The target is a GRAM domain-containing protein from Candidatus Lokiarchaeota archaeon.

Target sequence: MVKLFGKKIRRILEKFNEGDIILVSKWANFFGQKSKGSKQVRGNGVLVLTKEELFFQMFLPKRILKVSINDIIDVKKESHHLRKTKYIDLLKVEFIIENGEEDSVAWWVKKLEDWITKIDVLIK

Starting nanobody (VHH), numbered sequentially along the chain: EVQLVESGGGLVQAGGSLRLFCAASGFISSDQISAWLRQAPGKRREWVALITSRGRKHYADSVKDRFTISRDNAKNTVSLQMNSLKPEDTAIYFCARRIEPSKYLWGQGTQVTVSS

The predicted pose of the binder on its target:
Amino acid sequence: MVKLFGKKIRRILEKFNEGDIILVSKWANFFGQKSKGSKQVRGNGVLVLTKEELFFQMFLPKRILKVSINDIIDVKKESHHLRKTKYIDLLKVEFIIENGEEDSVAWWVKKLEDWITKIDVLIK
Amino acid sequence: EVQLVESGGGLVQAGGSLRLFCAASGFISSDQISAWLRQAPGKRREWVALITSRGRKHYADSVKDRFTISRDNAKNTVSLQMNSLKPEDTAIYFCARRIEPSKYLWGQGTQVTVSS
């Protein structure tokens, strides 16, 4: 899986100074952005945390999302119902967009608690 | 059940200052995100300032560097210090408290009038 997009992952990570990266998920699953409506395409991509921003780039279709750390108002675990009795836990990030309205995004990531803890420290 | 009550509004000359207060009459068990919004005559309501559960502050560009939002968790109050007031700051100011994502409780509002 990760090796199928190895060149893309390397190119994405080259946008960042290695010392500025706090966390990377080379295979994060995007579950949507609230402001984009309910019929969004889910997709895999790279999620990067730095002191300045939370950056996500989807592999296909190409979509880039950037959230400044200063705009994040909360981070939490959100239980998501897949089907029947099957649930997964998502990383949910709530933030303010340019017009002062509230927005949110969600991903599935490995080591979810690390992501929550690291973001929580930054938005303190 | 929970009510928000604003106070501290009034008439002030341009360049002056006011401090608004917002008190909650009950327990809010979920989110502690609080905001101030305002509505001028004939205009739509706009947000002014927000303070997150962790104390991070956000401001509309029109009030940045002049207004300061603060929270006193012991007294369950939120305040808005307004400095260098301008006639365009004239509005009814509303306190809001987030109880769920995108769901806020509102106060009744307090009038702020800035004379030139």
């Amino acid at each position: 899986m990760v090796k199928l997009f190895g060149k893309k992952i390397r190119r994405i990570l080259e946008k960042f100074n290695e010392g500025d990266i706090i966390l990377v998920s080379k295979w994060a699953n995007f579950f949507g952005q609230k402001s984009k409506g309910s019929k969004q395409v889910r997709g895999n991509g790279v999620l990067v945390l730095t002191k300045e921003e939370l950056f996500f780039q989807m592999f296909l279709p190409k979509r880039i999302l950037k959230v400044s750390i200063n705009d994040i108002i909360d981070v939490k675990k959100e239980s998501h119902h897949l089907r029947k009795t099957k649930y997964i836990d998502l990383l949910k990030v709530e933030f303010i967009i340019e017009n002062g309205e509230e927005d949110s995004v969600a991903w599935w990531v490995k080591k979810l608690e690390d992501w929550i803890t690291k973001i929580d420290v930054l938005i303190k | 059940e929970v009510q928000l009550v604003e106070s501290g509004g009034g008439l002030v000359q341009a360049g002056g200052s006011l401090r608004l207060f917002c008190a909650a009459s009950g327990f809010i068990s979920s989110d502690q995100i609080s905001a101030w919004l305002r509505q001028a005559p004939g205009k739509r309501r706009e947000w002014v300032a927000l303070i997150t559960s962790r104390g991070r502050k956000h401001y509309a560009d029109s009030v940045k560097d002049r207004f300061t939002i603060s929270r006193d968790n012991a007294k369950n109050t939120v305040s808005l210090q307004m400095n260098s007031l301008k006639p365009e700051d004239t509005a009814i100011y509303f306190c809001a408290r987030r109880i769920e994502p995108s769901k806020y409780l509102w106060g009744q509002g307090t009038q702020v009038t800035v004379s030139s």

All structures and effects on binding described here are computed predictions, not measurements.

What does H58V/R98H do to the starting nanobody?

Prediction: The variant ranks lower. It puts a small branched side chain in CDR2 and trades a CDR3 arginine for a shorter, mostly neutral histidine. Neither design can be placed reliably on the target, so contacts offer no explanation.

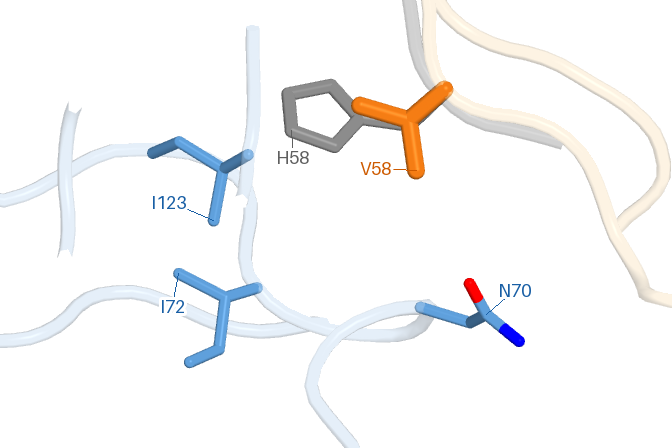
Binder mutation H58V near target N70, I72 and I123, with the old side chain in gray, the new one in orange and target residues in blue. Here and below, any dashes link polar atoms that lie close in one sampled model; the text follows the consensus of the predictions, so the two can differ.

How does L50V/R98H compare with the start?

Prediction: It is disfavored by the calculation. The same histidine now accompanies a smaller hydrophobic residue in CDR2, and the binding mode is still uncertain. R98H is common to both losses but has not been isolated.

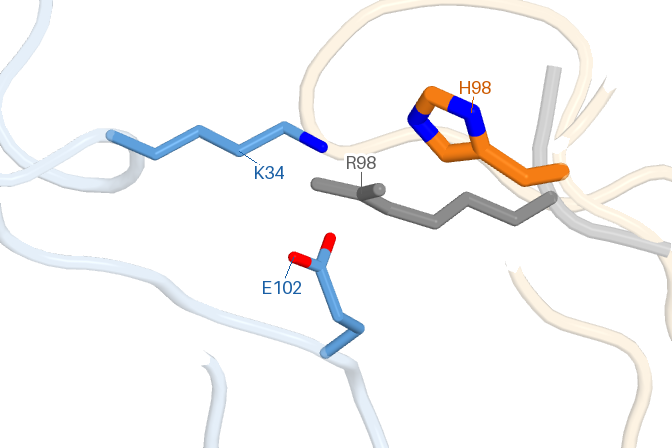
Binder mutation R98H near target K34 and E102.

What happens with I33V/T52V/R56L/P101R?

Prediction: This variant underperforms in silico, and the start remains the incumbent, the best design so far. The mutations span all three CDRs, taking a positive charge from CDR2 and adding one to CDR3, but yield no dependable interface to interpret.

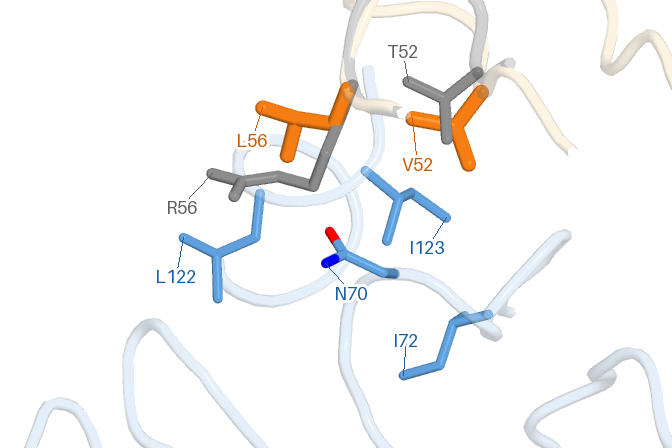
Binder mutations R56L/T52V with target N70, I72, L122 and I123.

What is the effect of H58F/P101V?

Prediction: The pair is predicted to be advantageous and becomes the incumbent. The nanobody now has a defined position on the target. In CDR2, F58 rests against target D71, I73 and I96, while V101 in CDR3 fits against target K34, E94, E102 and D103. A nonpolar ring plausibly suits the two isoleucines, and replacing proline may free the CDR3 backbone, though the two contributions cannot be separated here.

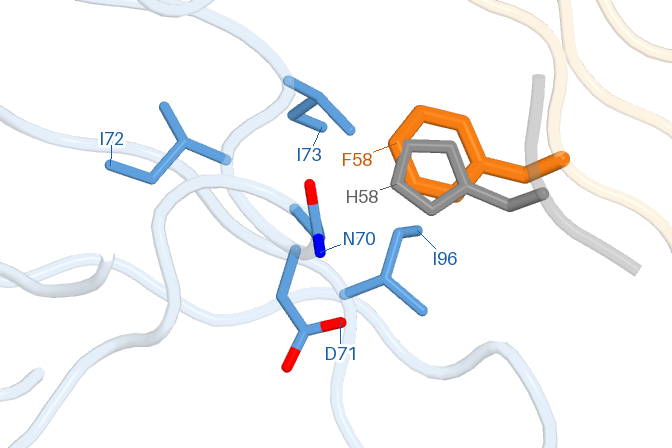
Binder mutation H58F among target N70, D71, I72, I73 and I96.

Where does R54K/R56D rank?

Prediction: It ranks below the incumbent. In the incumbent's CDR2, R54 forms a salt bridge with target D120, and R56 lies against target I123 while hydrogen bonding to the backbone of I69, I72 and L122. The variant has no reliable placement. Lysine keeps a positive charge, but aspartate cannot donate hydrogen bonds to backbone carbonyls, which may contribute to the loss.

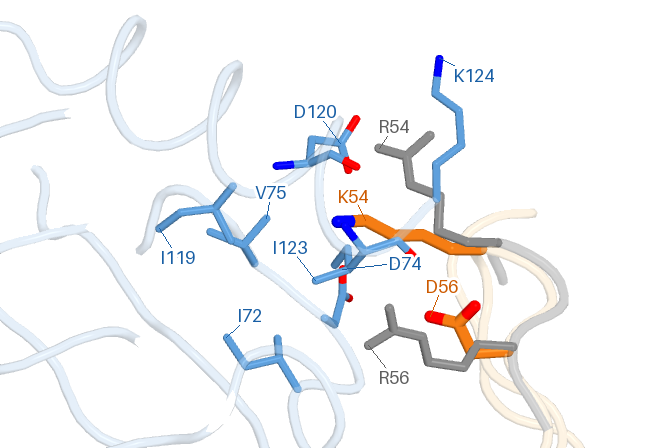
Binder mutations R54K/R56D with target I72, D74, D120 and I123.

What does S102N do on its own?

Prediction: It is predicted to boost binding greatly and is carried forward. Binder S102, in CDR3, already uses its backbone to hydrogen bond with target E102. Asparagine keeps that bond, adds one to the glutamate's backbone and packs against it, probably because its amide reaches farther than a hydroxyl. Elsewhere, framework W47 meets target I96 and binder R54 gains contacts with target V75 and D120, suggesting that the whole nanobody seats more closely.

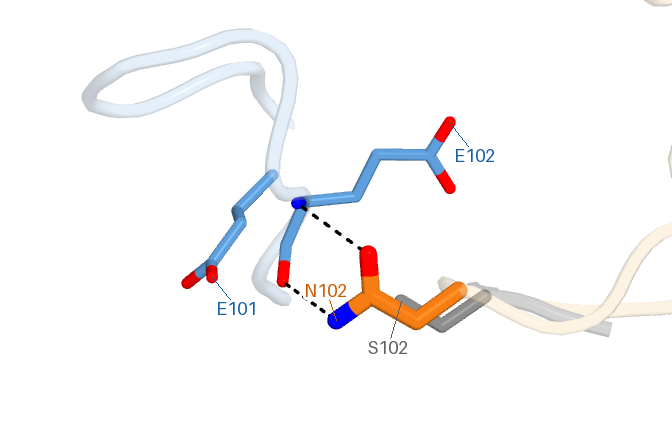
Binder mutation S102N beside target E101 and E102.

How does R98N/V101Y fare?

Prediction: It is strongly disfavored by the calculation. Binder R98 sits near the like charge of target K76 but forms salt bridges with target E94 and E102, two residues that binder V101 also touches. The variant no longer docks convincingly. Losing the positive charge, crowding the valine's site with a large ring, or both could be responsible.

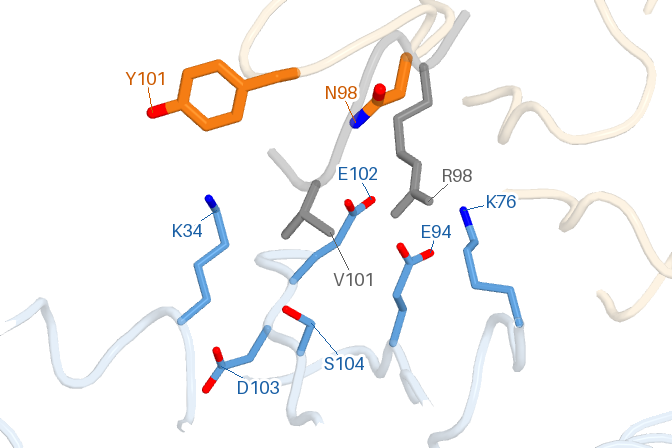
Binder mutations R98N/V101Y with target K34, K76, E94, E102 and D103.

What follows from L50I/S53R/R54Y in CDR2?

Prediction: The variant outperforms the incumbent in silico and replaces it. Binder I50 packs against target I73, which leucine only grazed, and R53 turns serine's marginal contact with target D74 into a salt bridge. Binder Y54 gives up arginine's salt bridges to target D74 and D120, but hydrogen bonds to D120 and lies along D120, I123 and K124. In effect the positive charge moves one place, which may let the loop pair with the aspartate while presenting a broad ring beside it.

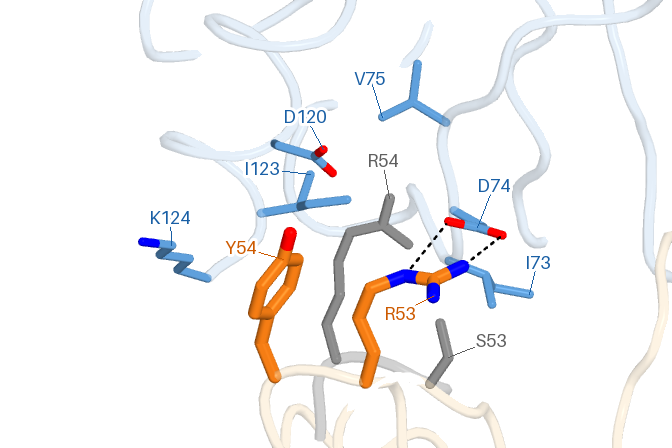
Binder mutations S53R/R54Y with target D74, D120, I123 and K124.

What does shortening a CDR3 side chain with E100D do?

Prediction: The mutation is predicted to be severely damaging. Binder E100 forms a salt bridge with target K92, despite the nearby negative charges of target E78 and E94. Aspartate, one carbon shorter, holds no lasting contact in this variant. Other contacts shift too: binder R98 gains a salt bridge to target D74, but leaves I73 and approaches the positive K76. The cost may reflect this wider rearrangement as well as the lost bridge.

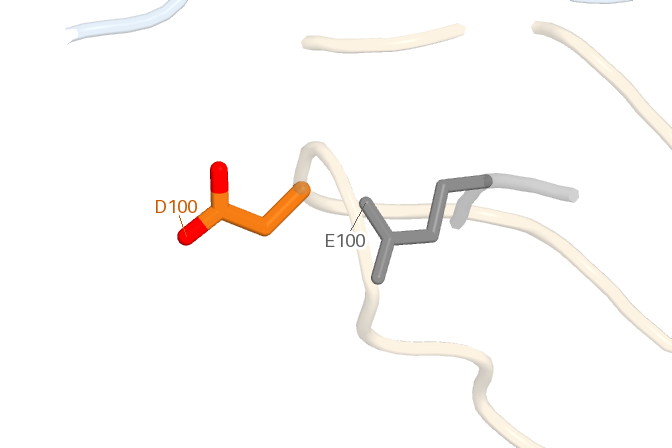
Binder mutation E100D, with no target residue close enough to be drawn.

And what of S29F/D31N/K57T/E100D?

Prediction: This combination ranks higher, and all four mutations are kept. Here binder D100 retains the salt bridge to target K92, so aspartate can reach after all. Binder I33 gains target I73, and binder R56 moves its hydrogen bond from the backbone of target I69 to that of I123. Positions 29 and 31 in CDR1 and 57 in CDR2 have no persistent target contact before or after, yet together their mutations reverse the outcome of E100D. They may act through loop shape, but the contacts do not show how.

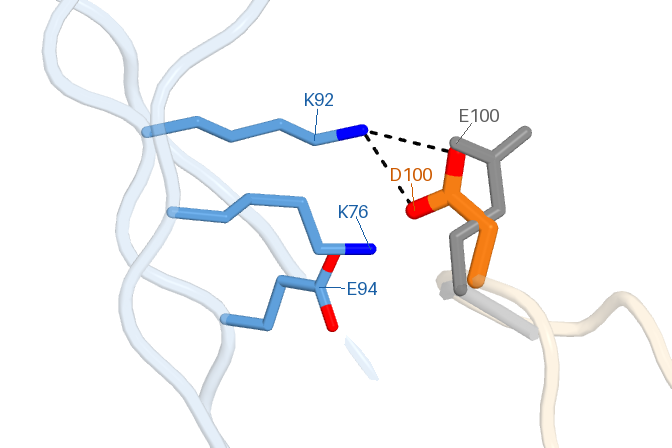
Binder mutation E100D with target K76, K92 and E94.

How does the calculation treat R98H/D100N/Y104H?

Prediction: It ranks the variant far lower. Binder H98 offers target E94 and E102 hydrogen bonds in place of salt bridges, and N100 loses the bridge to target K92. Binder H104 only brushes target E102, where tyrosine both packed and hydrogen bonded, and binder N102 also loses its hold there. Neutral polar groups seem poor substitutes for this set of CDR3 interactions.

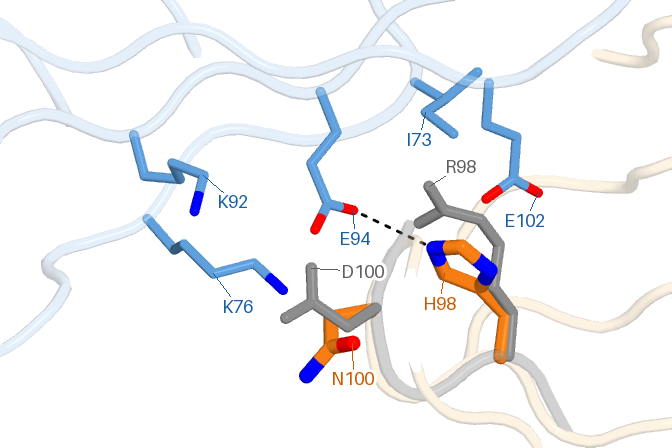
Binder mutations R98H/D100N with target I73, K76, K92, E94 and E102.

What comes of Y54T/R56V?

Prediction: The pair is predicted to diminish binding sharply. In the incumbent, Y54 and R56 cover target D120, I123 and K124, and each supplies a hydrogen bond. With the two replacements the model finds no trustworthy arrangement. Short branched side chains probably cannot span the distance to this end of the target.

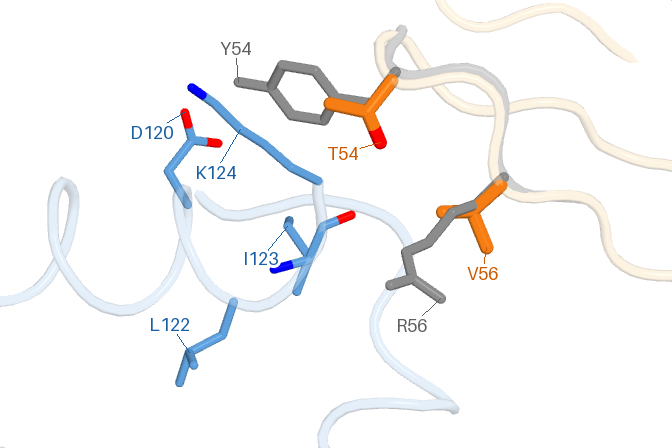
Binder mutations Y54T/R56V with target D120, L122, I123 and K124.

How does F58H/I99L/V101S perform?

Prediction: It underperforms in silico by a wide margin. Binder H58 hydrogen bonds to the backbone of target N70 instead of packing against D71 and I73, and binder residue 99 loses its backbone hydrogen bond to target K76. Binder S101 exchanges valine's packing for hydrogen bonds to target K76 and E94. The new polar contacts apparently do not repay what is lost.

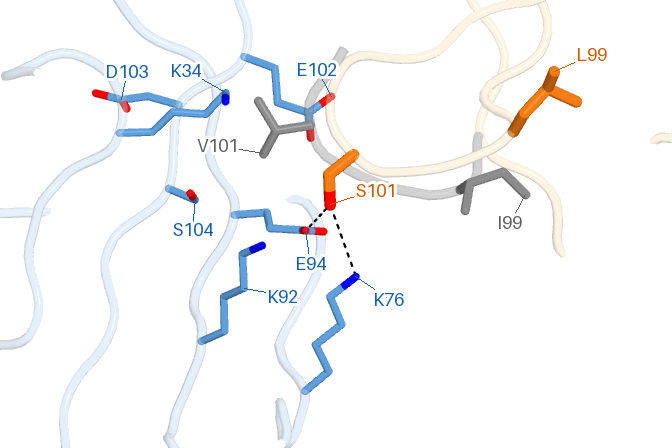
Binder mutations I99L/V101S with target K34, K76, E94 and E102.

What is the result of S34M/I99L?

Prediction: The variant is favored by the calculation and becomes the incumbent. Binder residue 34, in CDR1, makes no stable target contact as serine or methionine, and L99 keeps the backbone hydrogen bond that isoleucine made to target K76. The contacts leave the gain unexplained, although better packing within the nanobody is possible.

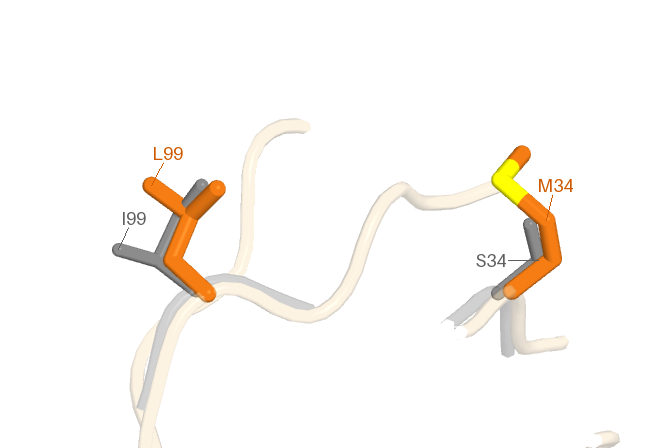
Binder mutations S34M/I99L, with no target residue near enough to show.

What does F58H do by itself?

Prediction: Restoring the original histidine is predicted to be damaging. Binder H58 still touches target I73 and trades D71 for I96, but binder I33 and I50 both lose target I73, and binder L99 loses its bond to target K76. This single mutation isolates a preference for phenylalanine, plausibly because the less polar ring helps hold a hydrophobic cluster together.

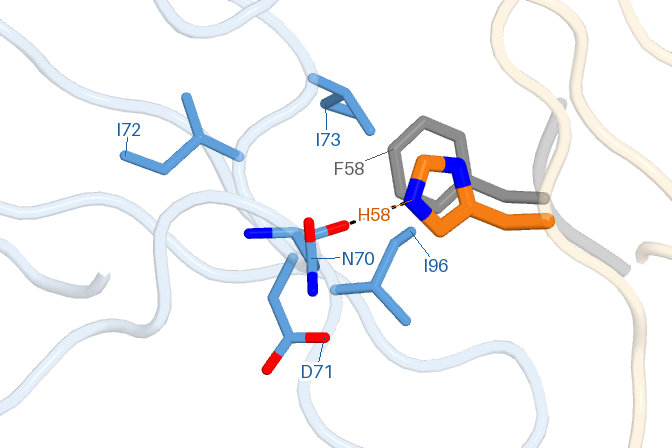
Binder mutation F58H among target N70, D71, I72, I73 and I96.

Where does R53Q/R98D/D100E/V101S stand?

Prediction: It ranks far below the incumbent, and its position on the target becomes uncertain. The mutations remove the arginines that paired with target D74, E94 and E102, along with the valine that packed beside those glutamates. Binder D98 would also face two negative charges, so repulsion is a likely contributor.

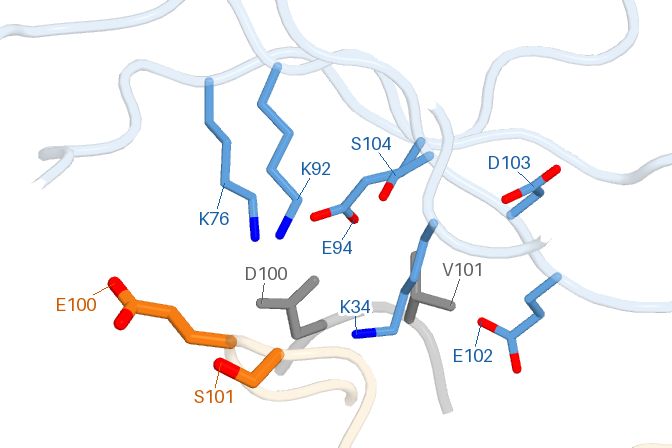
Binder mutations D100E/V101S with target K34, K92, E94 and E102.

How does the design respond to L99F?

Prediction: The mutation is predicted to be tolerated, ranking about level with the incumbent, which keeps L99. Both residues hydrogen bond to target K76 through their backbone, which may be why the larger side chain matters little.

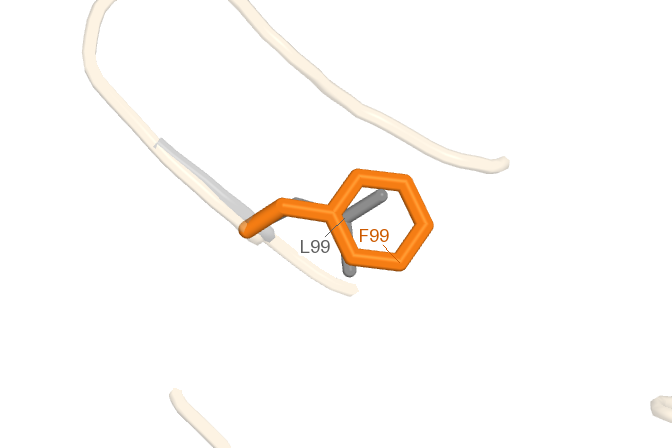
Binder mutation L99F, with no target residue within drawing range.

What happens with I33G/I50N?

Prediction: The pair is disfavored by the calculation. Both binder isoleucines press against target I73, and I33 also meets target D74. Glycine has no side chain to offer, while the polar N50 only skims target I96 and E102. Binder W47 picks up some packing, but it seems not to compensate for uncovering target I73.

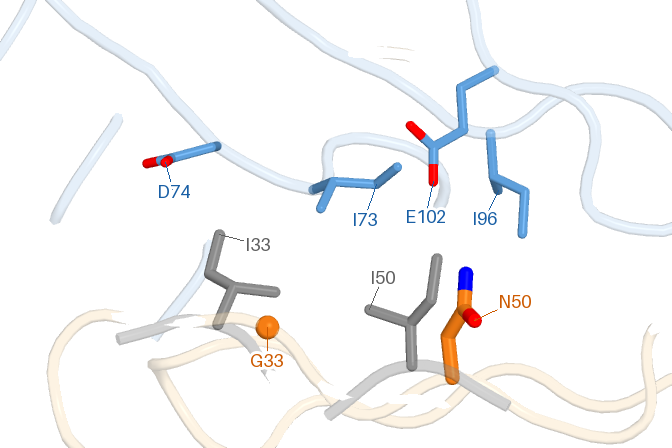
Binder mutations I33G/I50N with target I73, D74, I96 and E102.

What is the effect of I33V/R56S/V101W/Y104W?

Prediction: These mutations are predicted to diminish binding greatly. Binder V33 keeps target D74 but loses I73, which binder I50 also leaves. Binder S56 lacks arginine's hydrogen bond and scarcely reaches target I123 and K124. The two tryptophans preserve most of the earlier contacts around target E102, so the visible losses lie mainly with the shortened side chains, though the added bulk could also displace the nanobody.

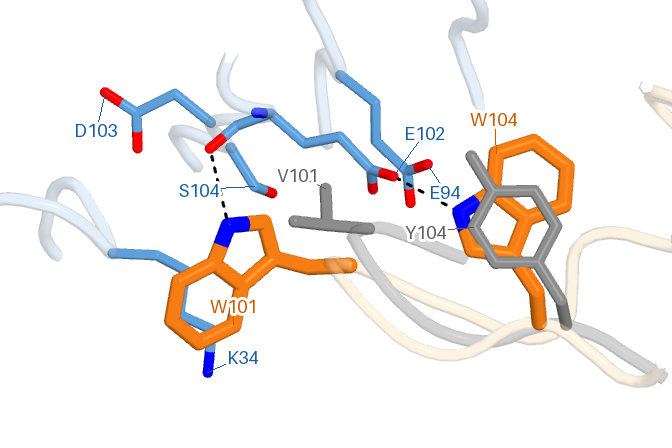
Binder mutations V101W/Y104W with target K34, E94, E102, D103 and S104.

The best design overall accumulates H58F/P101V, S102N, L50I/S53R/R54Y, S29F/D31N/K57T/E100D and S34M/I99L. It ranks far higher than the start, and its interface is predicted with confidence.

Final sequence: EVQLVESGGGLVQAGGSLRLFCAASGFIFSNQIMAWLRQAPGKRREWVAIITRYGRTFYADSVKDRFTISRDNAKNTVSLQMNSLKPEDTAIYFCARRLDVNKYLWGQGTQVTVSS

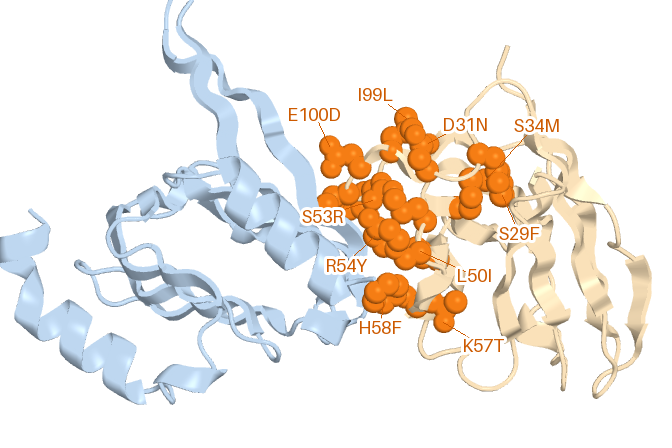
The final complex, with the target in pale blue, the binder in pale orange and side chains that differ from the start as orange spheres.

The predictions favor a binder that covers target I73, on a strand, with hydrophobic side chains: isoleucines at binder positions 33 and 50 and phenylalanine at 58, with framework W47 against nearby target I96. Around this patch they favor complementary charges, with binder R53 facing target D74, binder R98 bridging target E94 and E102, and an acidic residue at binder 100 positioned to reach target K92.

Toward the target's C-terminus, they favor large side chains that both pack and hydrogen bond, as binder Y54 and R56 do. Around target E102, they favor a compact nonpolar V101, an amide at N102 and an aromatic Y104 on the binder. Binder 99 contacts the target through its backbone and accepts leucine or phenylalanine. Single mutations directly support F58 and N102, whereas most other preferences are inferred from combinations.

The calculations disfavor variants that make the cover over target I73 smaller or more polar, shorten binder 54 and 56, or remove or reverse the charge at binder 98. They also caution against judging a mutation outside its context: E100D ranks far lower alone, where the bridge to target K92 is lost, yet belongs to a favored combination in which that bridge survives.